Tuning a nanobody against ElaA

The target is the bacterial protein ElaA: MPAWICKPHAELTPAELYAILRLRSEVFVVEQNCVFLDMDGKDLLGQTEHLMAWQDGALLAYSRLLEPALNDGQAVIGRVITAPAARGTGLGHELMRRAKAEVARLWPGQPVYLGAQARLKGYYGGHGFVPVTEEYIEDGIPHVGMLLQEAA

The starting nanobody, numbered sequentially like the target rather than by an antibody scheme: QVQLVESGGGLVQAGASLRLSCAASGSIDTSRLNGMGWYRQAPGKQRELVAAIGSKSGSTNYADSVKGRFTISRDRAKNMVYLQMNSLKPEDTAVYYCNFIFISRRRPSFSWGQGTQVTVSS

Co-folded model of the target and the binder:
């Protein structure tokens, strides 16, 4: 059973930060074969929160939660990852449920935004997100902006 | 910075109609304008999406609570977005906000209006 932790960036240990960044590099850059600057200056800024699932010393799931003040008035759920070894176990759905719950706790009443890869629009739709933008290219990959319509 | 101003709110009886308008001022890079929408927030409640429209395609999404009663539209030439609200109910009472969503290099940016009050009496 994974241990779920959501921490403000200031409470991260160096080991936790390294694990987060290593997992993001593995999935977004290496696995997805997408060269981009993933460390965008927001990981250690303001009230940024890091949602993590740990089991046996391994980071199995992760999302970054950004405060509305940094994002034009909406909270942002981003950097949504399930580690390769944990895929197909339902952990990705649990991550999304927990991410929505955490942003509602941290920034109640605020809109919640997610920039989805277009191929995952249906997946995030199942979690209550609806498209609010046209498709656009971000780092060579089609994306669509989505806002949370339904809370749990 | 883009400034958005909502208008058309007011106090009306249940069953009435209102039309909200949202005008953008300031420098607008229309090539980056990607989405427009209306949101509402009643006191003590979460701000919720009412309707969204793609700036280019005109594709729309509506909250279930307003489907069939509200219609979002836009005027691309004037950078305006509208919300036609028919068959108004007391539960539609809220401050209504518009937003414009621009796609910049790596992520969207958002501009929000200051809001216009809609009050529906029984």
């Amino acid at each position: 059973m994974p241990a779920w932790i959501c921490k403000p960036h200031a409470e991260l240990t160096p080991a936790e930060l390294y694990a987060i960044l290593r997992l993001r590099s593995e999935v977004f850059v290496v696995e997805q074969n997408c060269v981009f600057l993933d460390m965008d200056g927001k990981d250690l800024l303001g009230q940024t929160e890091h949602l993590m699932a740990w089991q046996d010393g391994a980071l199995l799931a992760y999302s970054r939660l950004l405060e509305p003040a940094l994002n034009d008035g909406q909270a942002v759920i981003g950097r949504v990852i399930t580690a390769p070894a944990a895929r197909g176990t339902g952990l990705g759905h649990e991550l999304m449920r927990r991410a929505k719950a955490e942003v509602a706790r941290l920034w109640p009443g605020q809109p919640v935004y997610l920039g989805a890869q277009a191929r995952l629009k249906g997946y995030y739709g199942g979690h209550g997100f609806v498209p609010v933008t046209e498709e656009y290219i971000e780092d060579g990959i089609p994306h669509v902006g989505m806002l949370l319509q339904e809370a749990a | 910075q883009v400034q958005l101003v909502e208008s058309g709110g007011g106090l009306v009886q249940a069953g009435a109609s209102l039309r909200l308008s949202c005008a953008a001022s300031g420098s607008i890079d229309t090539s980056r304008l990607n989405g427009m929408g209306w949101y509402r927030q009643a006191p003590g409640k979460q701000r919720e999406l009412v309707a969204a429209i793609g700036s280019k395609s005109g594709s729309t999404n509506y909250a279930d609570s307003v489907k069939g009663r509200f219609t979002i539209s836009r005027d691309r030439a004037k950078n305006m977005v509208y919300l036609q609200m028919n068959s108004l109910k007391p539960e539609d009472t809220a401050v209504y906000y518009c937003n414009f969503i621009f796609i910049s290099r790596r992520r969207p940016s958002f501009s929000w209006g200051q809001g216009t009050q809609v009050t529906v009496s029984s």

Every structure and binding effect here is a computed prediction, not an experimental finding.

Round 1. Imagine a nanobody that differs from the starting design only by S57N, R106Y and F110Y. How would its affinity compare?

Result: Far lower predicted affinity. The variant has no reliable binding pose, so its contacts cannot be read. In the starting design, S57 in CDR2 hydrogen-bonds to target E134. In CDR3, F110 rests against target D72, Q74 and Y113, while R106 hardly reaches the target. The starting sequence remains the working design.

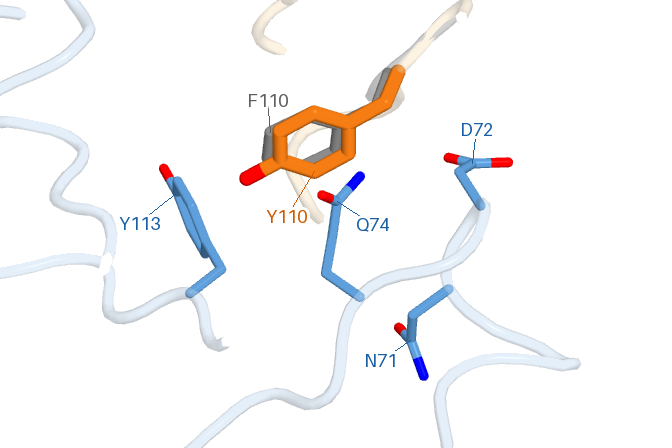
F110Y near target D72, Q74 and Y113, with the old side chain gray, the new one orange and target residues blue. In every panel, a dashed line is a polar contact in that particular model; the text counts only contacts that most of the models share.

Round 2. Do N34Y, G35L and G58D together improve, impair or maintain binding?

Result: They likely impair it severely, and again no dependable pose emerges. N34 in CDR1 originally lies against target T133 and E134, hydrogen-bonding to the latter's backbone. The two glycines skim the same target loop, at V132 and E134. Larger side chains may crowd it, and an aspartate could repel E134. All three mutations are dropped.

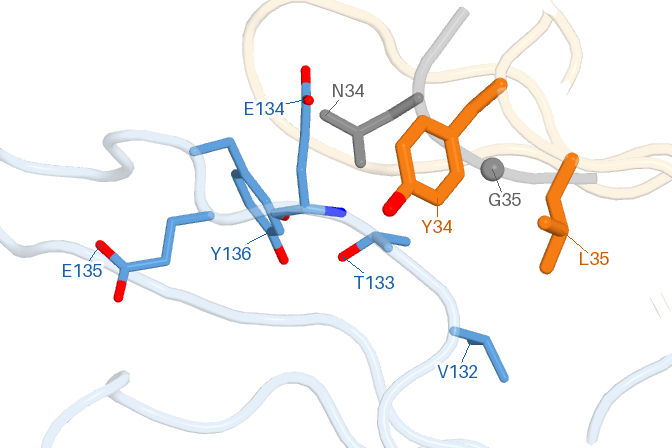
N34Y and G35L beside target V132, T133, E134 and Y136.

Round 3. Should the variant with N34Q and R107K be considered a downgrade from the working design?

Result: No, a predicted upgrade. Q34 keeps the contact with target T133, and its longer side chain reaches target Y136. It also bonds to target E134 backbone to backbone. In CDR3, R107 sat close to the like-charged target K42, which K107 only brushes, possibly easing repulsion. Elsewhere, binder K56 gains a salt bridge to target E134 as S57 loses a hydrogen bond to it. Both mutations enter the working design.

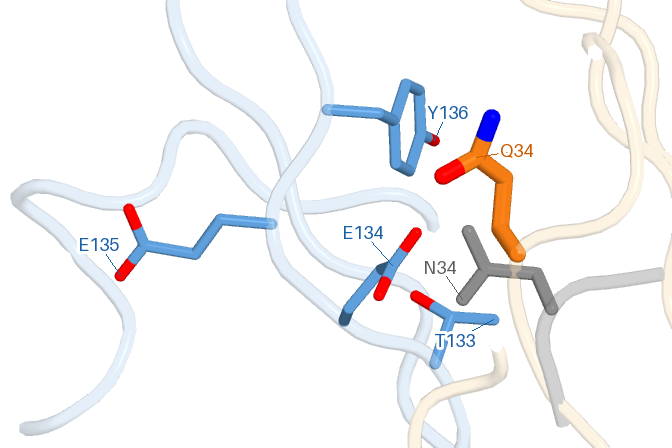
N34Q beside target T133, E134 and Y136.

Round 4. Should R105V, R106M and K107Y go forward in affinity maturation?

Result: No, they are predicted to undermine binding badly. R106 now lies against target F36 and E138 and forms a salt bridge with target D139, whereas M106 merely grazes E138. Y107 settles against target K42, position 105 stays peripheral, and binder K56 loses its salt bridge. Stripping three positive charges from CDR3 beside an acidic patch plausibly explains the drop.

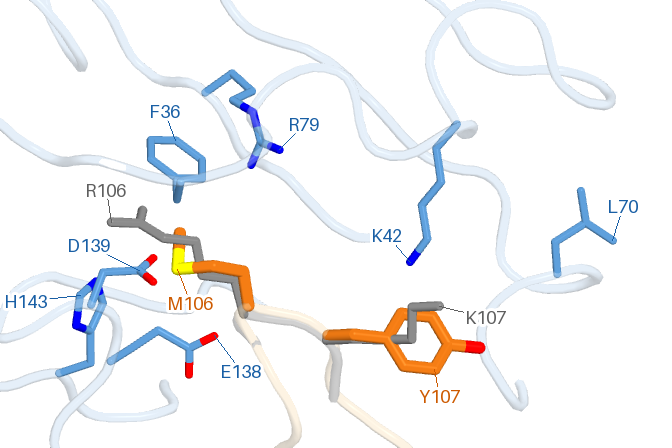
R106M and K107Y near target F36, K42, E138 and D139.

Round 5. True or false: a variant with Q34L, I103L and R106G would outperform the working design.

Result: True, according to the prediction. L34 keeps the contacts with target T133 and Y136 and the backbone bond to E134. Leucine may suit the threonine methyl and tyrosine ring better than a polar amide does. L103 in CDR3 meets target Y136 as isoleucine did. G106 gives up the arginine's contacts, so that salt bridge is dispensable in this combination. Binder R47 regains contact with target P111, and S57 its bond to E134. All three mutations are kept.

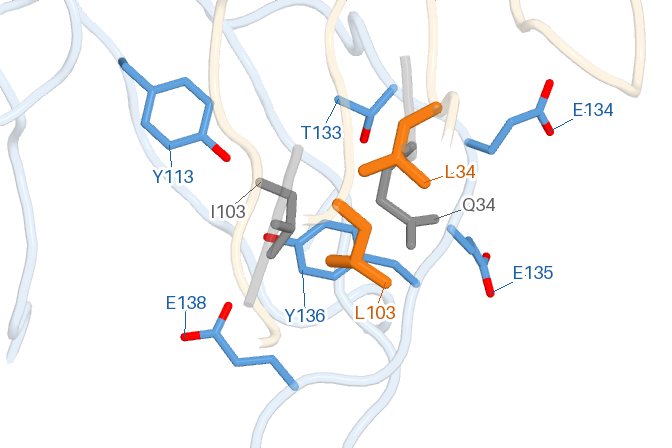
Q34L and I103L near target T133, E134 and Y136.

Round 6. In which direction do T30I, R32K and G54L push binding?

Result: Upward, in the model. Positions 30 and 32 in CDR1 make no lasting target contact before or after. In CDR2, G54 only skimmed target E134, while L54 covers V132, T133 and E134. Filling that space with a hydrophobic side chain is the likeliest source of the gain, though it is not tested alone. Binder P108 also picks up target T133, while framework L49 loses its target contacts. All three mutations join the working design.

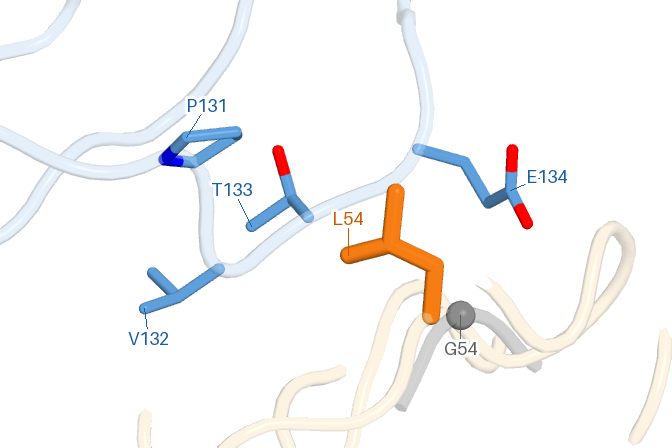
G54L against target V132, T133 and E134.

Round 7. Suppose the working design gains S57N, I101L and L103I. How would its affinity compare?

Result: Much lower, by prediction. The two CDR3 swaps keep their partners, with L101 on target V132 and T133 and I103 on target Y136. The clearest change is that N57 loses both hydrogen bonds serine made to target E134. A small hydroxyl may fit this carboxylate where a longer amide cannot. The mutations are discarded.

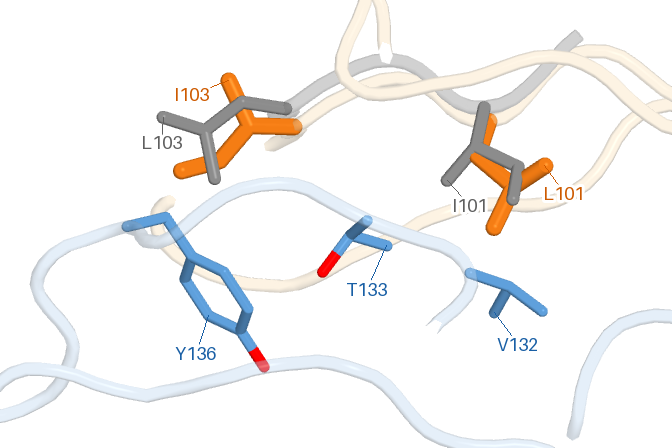
I101L and L103I beside target V132, T133 and Y136.

Round 8. Would you expect N61K with I101F to improve, impair or maintain binding?

Result: The pair likely impairs it greatly. K61 in CDR2 still touches target V130 but loses asparagine's hydrogen bond to the backbone of target P131. F101 keeps target V132 and T133 and adds L147, while binder P108 slips off T133. The extra contact does not rescue the variant, perhaps because the ring is too bulky or the lost bond matters more. Neither mutation is kept.

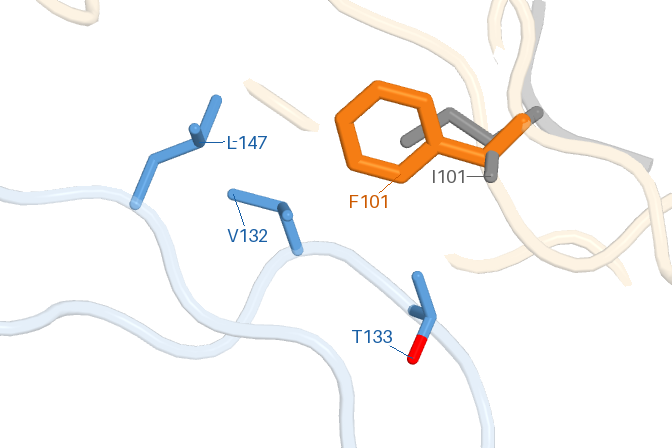
I101F among target V132, T133 and L147.

Round 9. Is the variant with G35K, L54I and P108K a downgrade?

Result: Yes, a large predicted downgrade, with no trustworthy pose. In the working design, G35 grazes target V132, L54 covers the same loop, and P108 in CDR3 sits against target T133 and Y136. Two long, charged lysines may be hard to accommodate at these fairly nonpolar sites, and isoleucine branches closer to the backbone than leucine does. The working design stands.

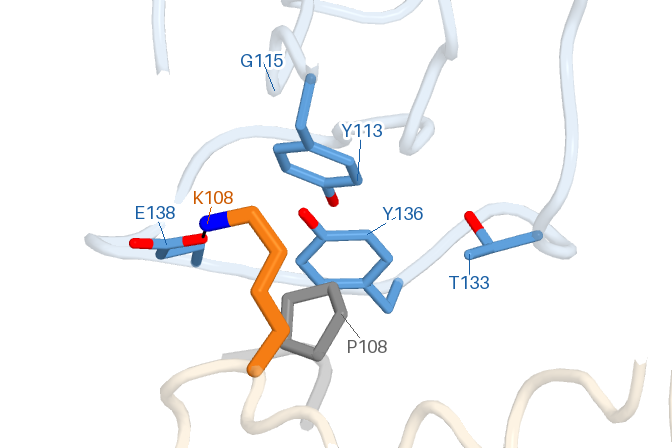
P108K near target Y113, T133, Y136 and E138.

Round 10. Do L54P, N61L and P108I belong in the maturing design?

Result: No, they are expected to weaken binding sharply. P54 touches only target E134, giving up V132 and T133. L61 lies against target V130 and P131, but its side chain cannot hydrogen-bond to their backbone. I108 trades target T133 for Y113. Binder K107 also loses the salt bridge it makes with target E138 in the working design, so the losses span both CDR2 and CDR3.

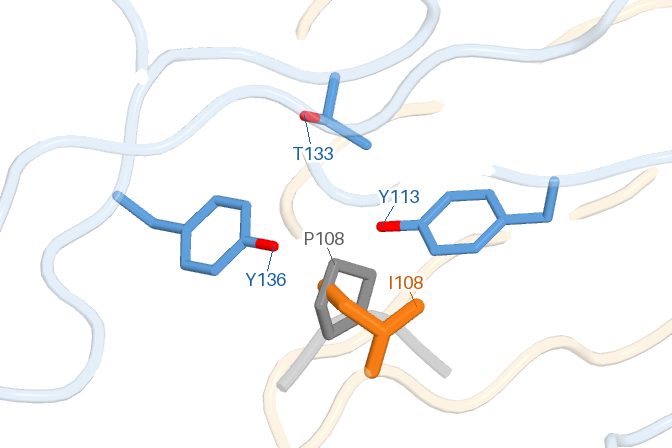
P108I near target Y113, T133 and Y136.

Round 11. True or false: L34P, S55P and G106L would beat the working design.

Result: False, the variant is predicted to fall far short. P34 retains the backbone bond to target E134 but loses leucine's contacts with T133 and Y136, which suggests the bond alone is not enough. Positions 55 and 106 stay at the fringe of the interface. Two new prolines may also constrain CDR1 and CDR2 unfavorably. None is carried forward.

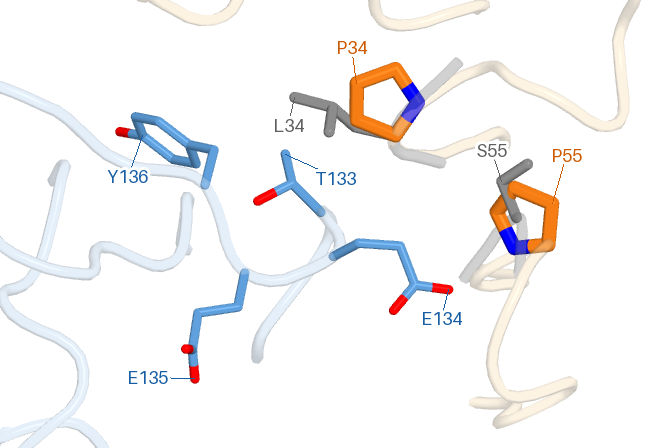
L34P and S55P near target T133, E134 and Y136.

Round 12. Which way do L54W and I101V move binding?

Result: Downward, in the prediction. W54 adds target P131 to leucine's contacts, while the shorter V101 keeps target T133 but loses V132. Three hydrogen bonds made by the binder's backbone disappear: from L34 and S57 to target E134, and from R47 to target G109. The large indole may nudge the nanobody out of position. Both mutations are dropped.

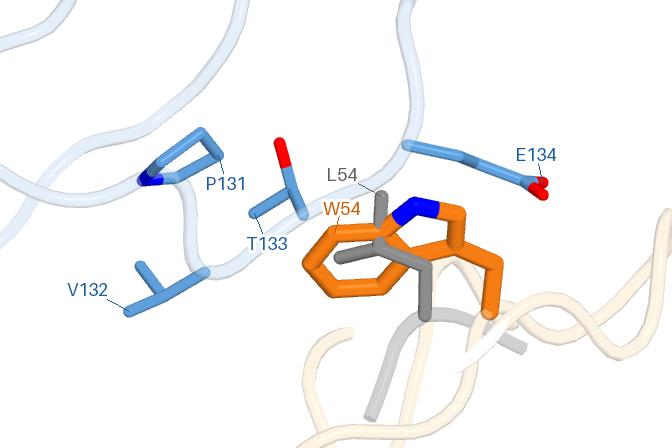
L54W against target P131, V132, T133 and E134.

Round 13. Picture the working design with G35D, S57R and L103F. How would its affinity compare?

Result: Far lower computed affinity. Arginine might seem a natural partner for target E134, but R57 makes no stable contact and serine's bonds are gone. D35 puts a charge near target V132 and T133. F103 still meets target Y136, but binder L34 loses both that tyrosine and its backbone bond to E134, possibly through crowding. The working design is unchanged.

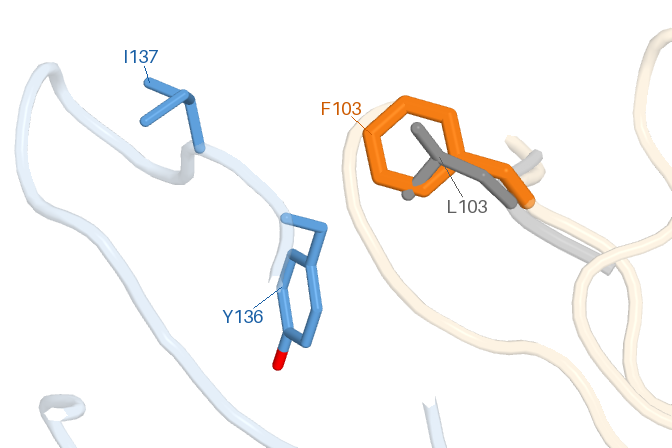
L103F beside target Y136 and I137.

Round 14. Is the combination of G35S, N61V and P108L likely to improve, impair or maintain binding?

Result: It likely impairs it. S35 gains a hydrogen bond to the backbone of target V132 and touches T133, but neighboring L34 loses its backbone bond to target E134. V61 forfeits the bond to target P131, and L108 leaves target T133 for Y113. The new bonding apparently does not cover these losses, and the set is dropped.

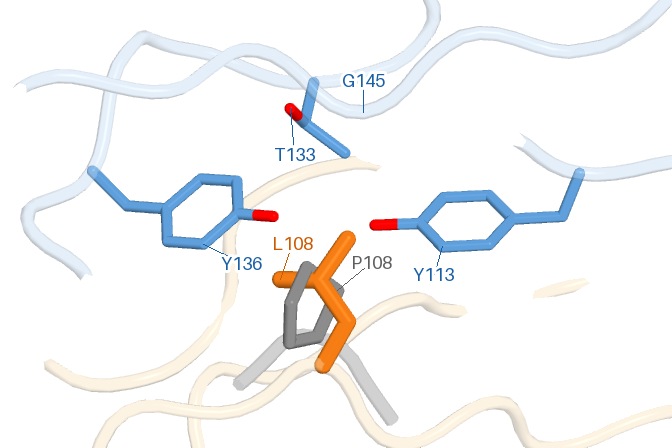
P108L near target Y113, T133 and Y136.

Round 15. Should G106A with F110Y count as a downgrade?

Result: Yes, a predicted downgrade. A106 skims target Y136, I137 and E138 just as glycine does. Y110 keeps phenylalanine's contacts with target D72, Q74 and Y113, including the backbone bond to D72. The contacts do not explain this result, and neither mutation is kept.

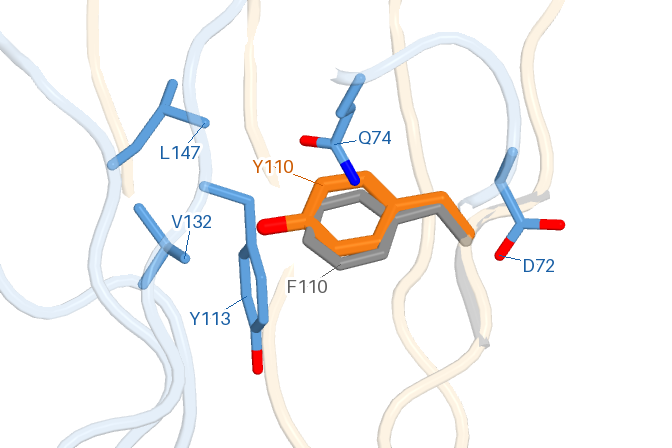
F110Y among target D72, Q74 and Y113.

Round 16. Should S55A and P108L be carried forward?

Result: No, they are predicted to undermine binding. Position 55 only grazes target E134 with either side chain. L108 keeps target Y136 but again exchanges T133 for Y113, this time with no other contact changes. That points toward the proline, whose compact ring may both fit against T133 and shape CDR3, although S55A could contribute.

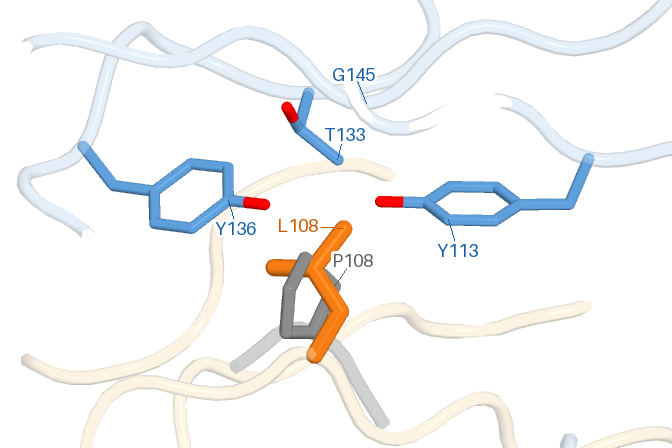
P108L beside target Y113, T133 and Y136.

Round 17. True or false: the variant with L54F and G106L would outperform the working design.

Result: False, it is expected to underperform. Like tryptophan, F54 extends to target P131, while L106 gains no firm contact. Binder S57 loses a hydrogen bond to target E134, R47 loses its backbone bond to target G109, and P108 leaves target T133. New bonds form elsewhere, but an aromatic ring at 54 again seems to disturb the fit. Both mutations are set aside.

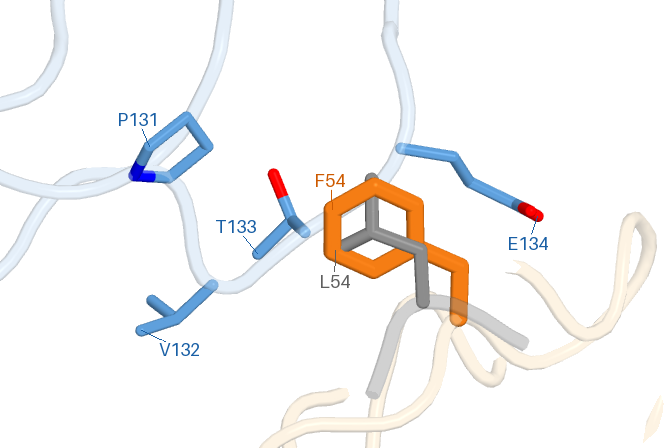
L54F against target P131, V132, T133 and E134.

Round 18. In which direction do N61V and P108W push binding?

Result: Steeply downward, in the model. V61 touches target V130 but lacks the bond to P131. W108 abandons target T133 and Y136 for N71, V76 and Y113, suggesting that the indole cannot fit where proline sits. Neither mutation is kept.

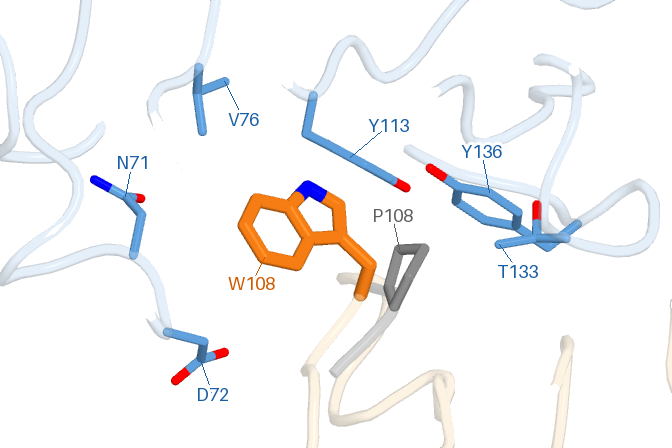
P108W near target N71, V76, Y113, T133 and Y136.

The best design is the one from round 6, carrying T30I, R32K, N34L, G54L, I103L, R106G and R107K. It is predicted to bind far better than the start, with a confidently modelled interface.

Its sequence is: QVQLVESGGGLVQAGASLRLSCAASGSIDISKLLGMGWYRQAPGKQRELVAAILSKSGSTNYADSVKGRFTISRDRAKNMVYLQMNSLKPEDTAVYYCNFIFLSRGKPSFSWGQGTQVTVSS

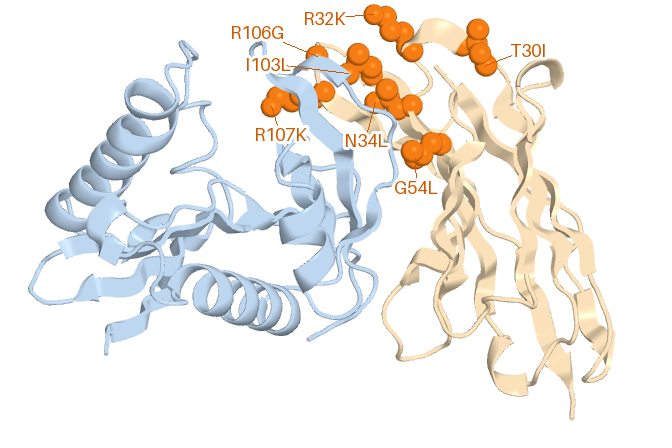
The final complex, with the target pale blue, the binder pale orange and side chains that differ from the start as orange spheres.

What does ElaA want from a binder? Mutations always came in groups, so preferences at single positions are inferences. The predictions favor covering the target's V132–E134 loop and nearby Y136 with medium-sized nonpolar side chains: leucine at binder positions 34, 54 and 103, isoleucine at 101 and proline at 108.

They also favor precise polar contacts around that patch. The backbones of binder L34 and K56, along with S57, hold target E134. Binder N61 bonds to the backbone of target P131, and K107 pairs with target E138. Every variant replacing S57 or N61 has weaker predicted binding. Further out, binder F110 and W112 engage target D72 and Q74, while framework Y39 meets target L147, and Q46 and R47 meet target G109–P111.

The predictions argue against aromatic rings at binder positions 54 and 101, prolines at 34 and 54, replacing P108, and adding side chains to G35 or the new G106. On this surface they favor a close fit that preserves the hydrogen bonds over a larger residue that reaches more of the target.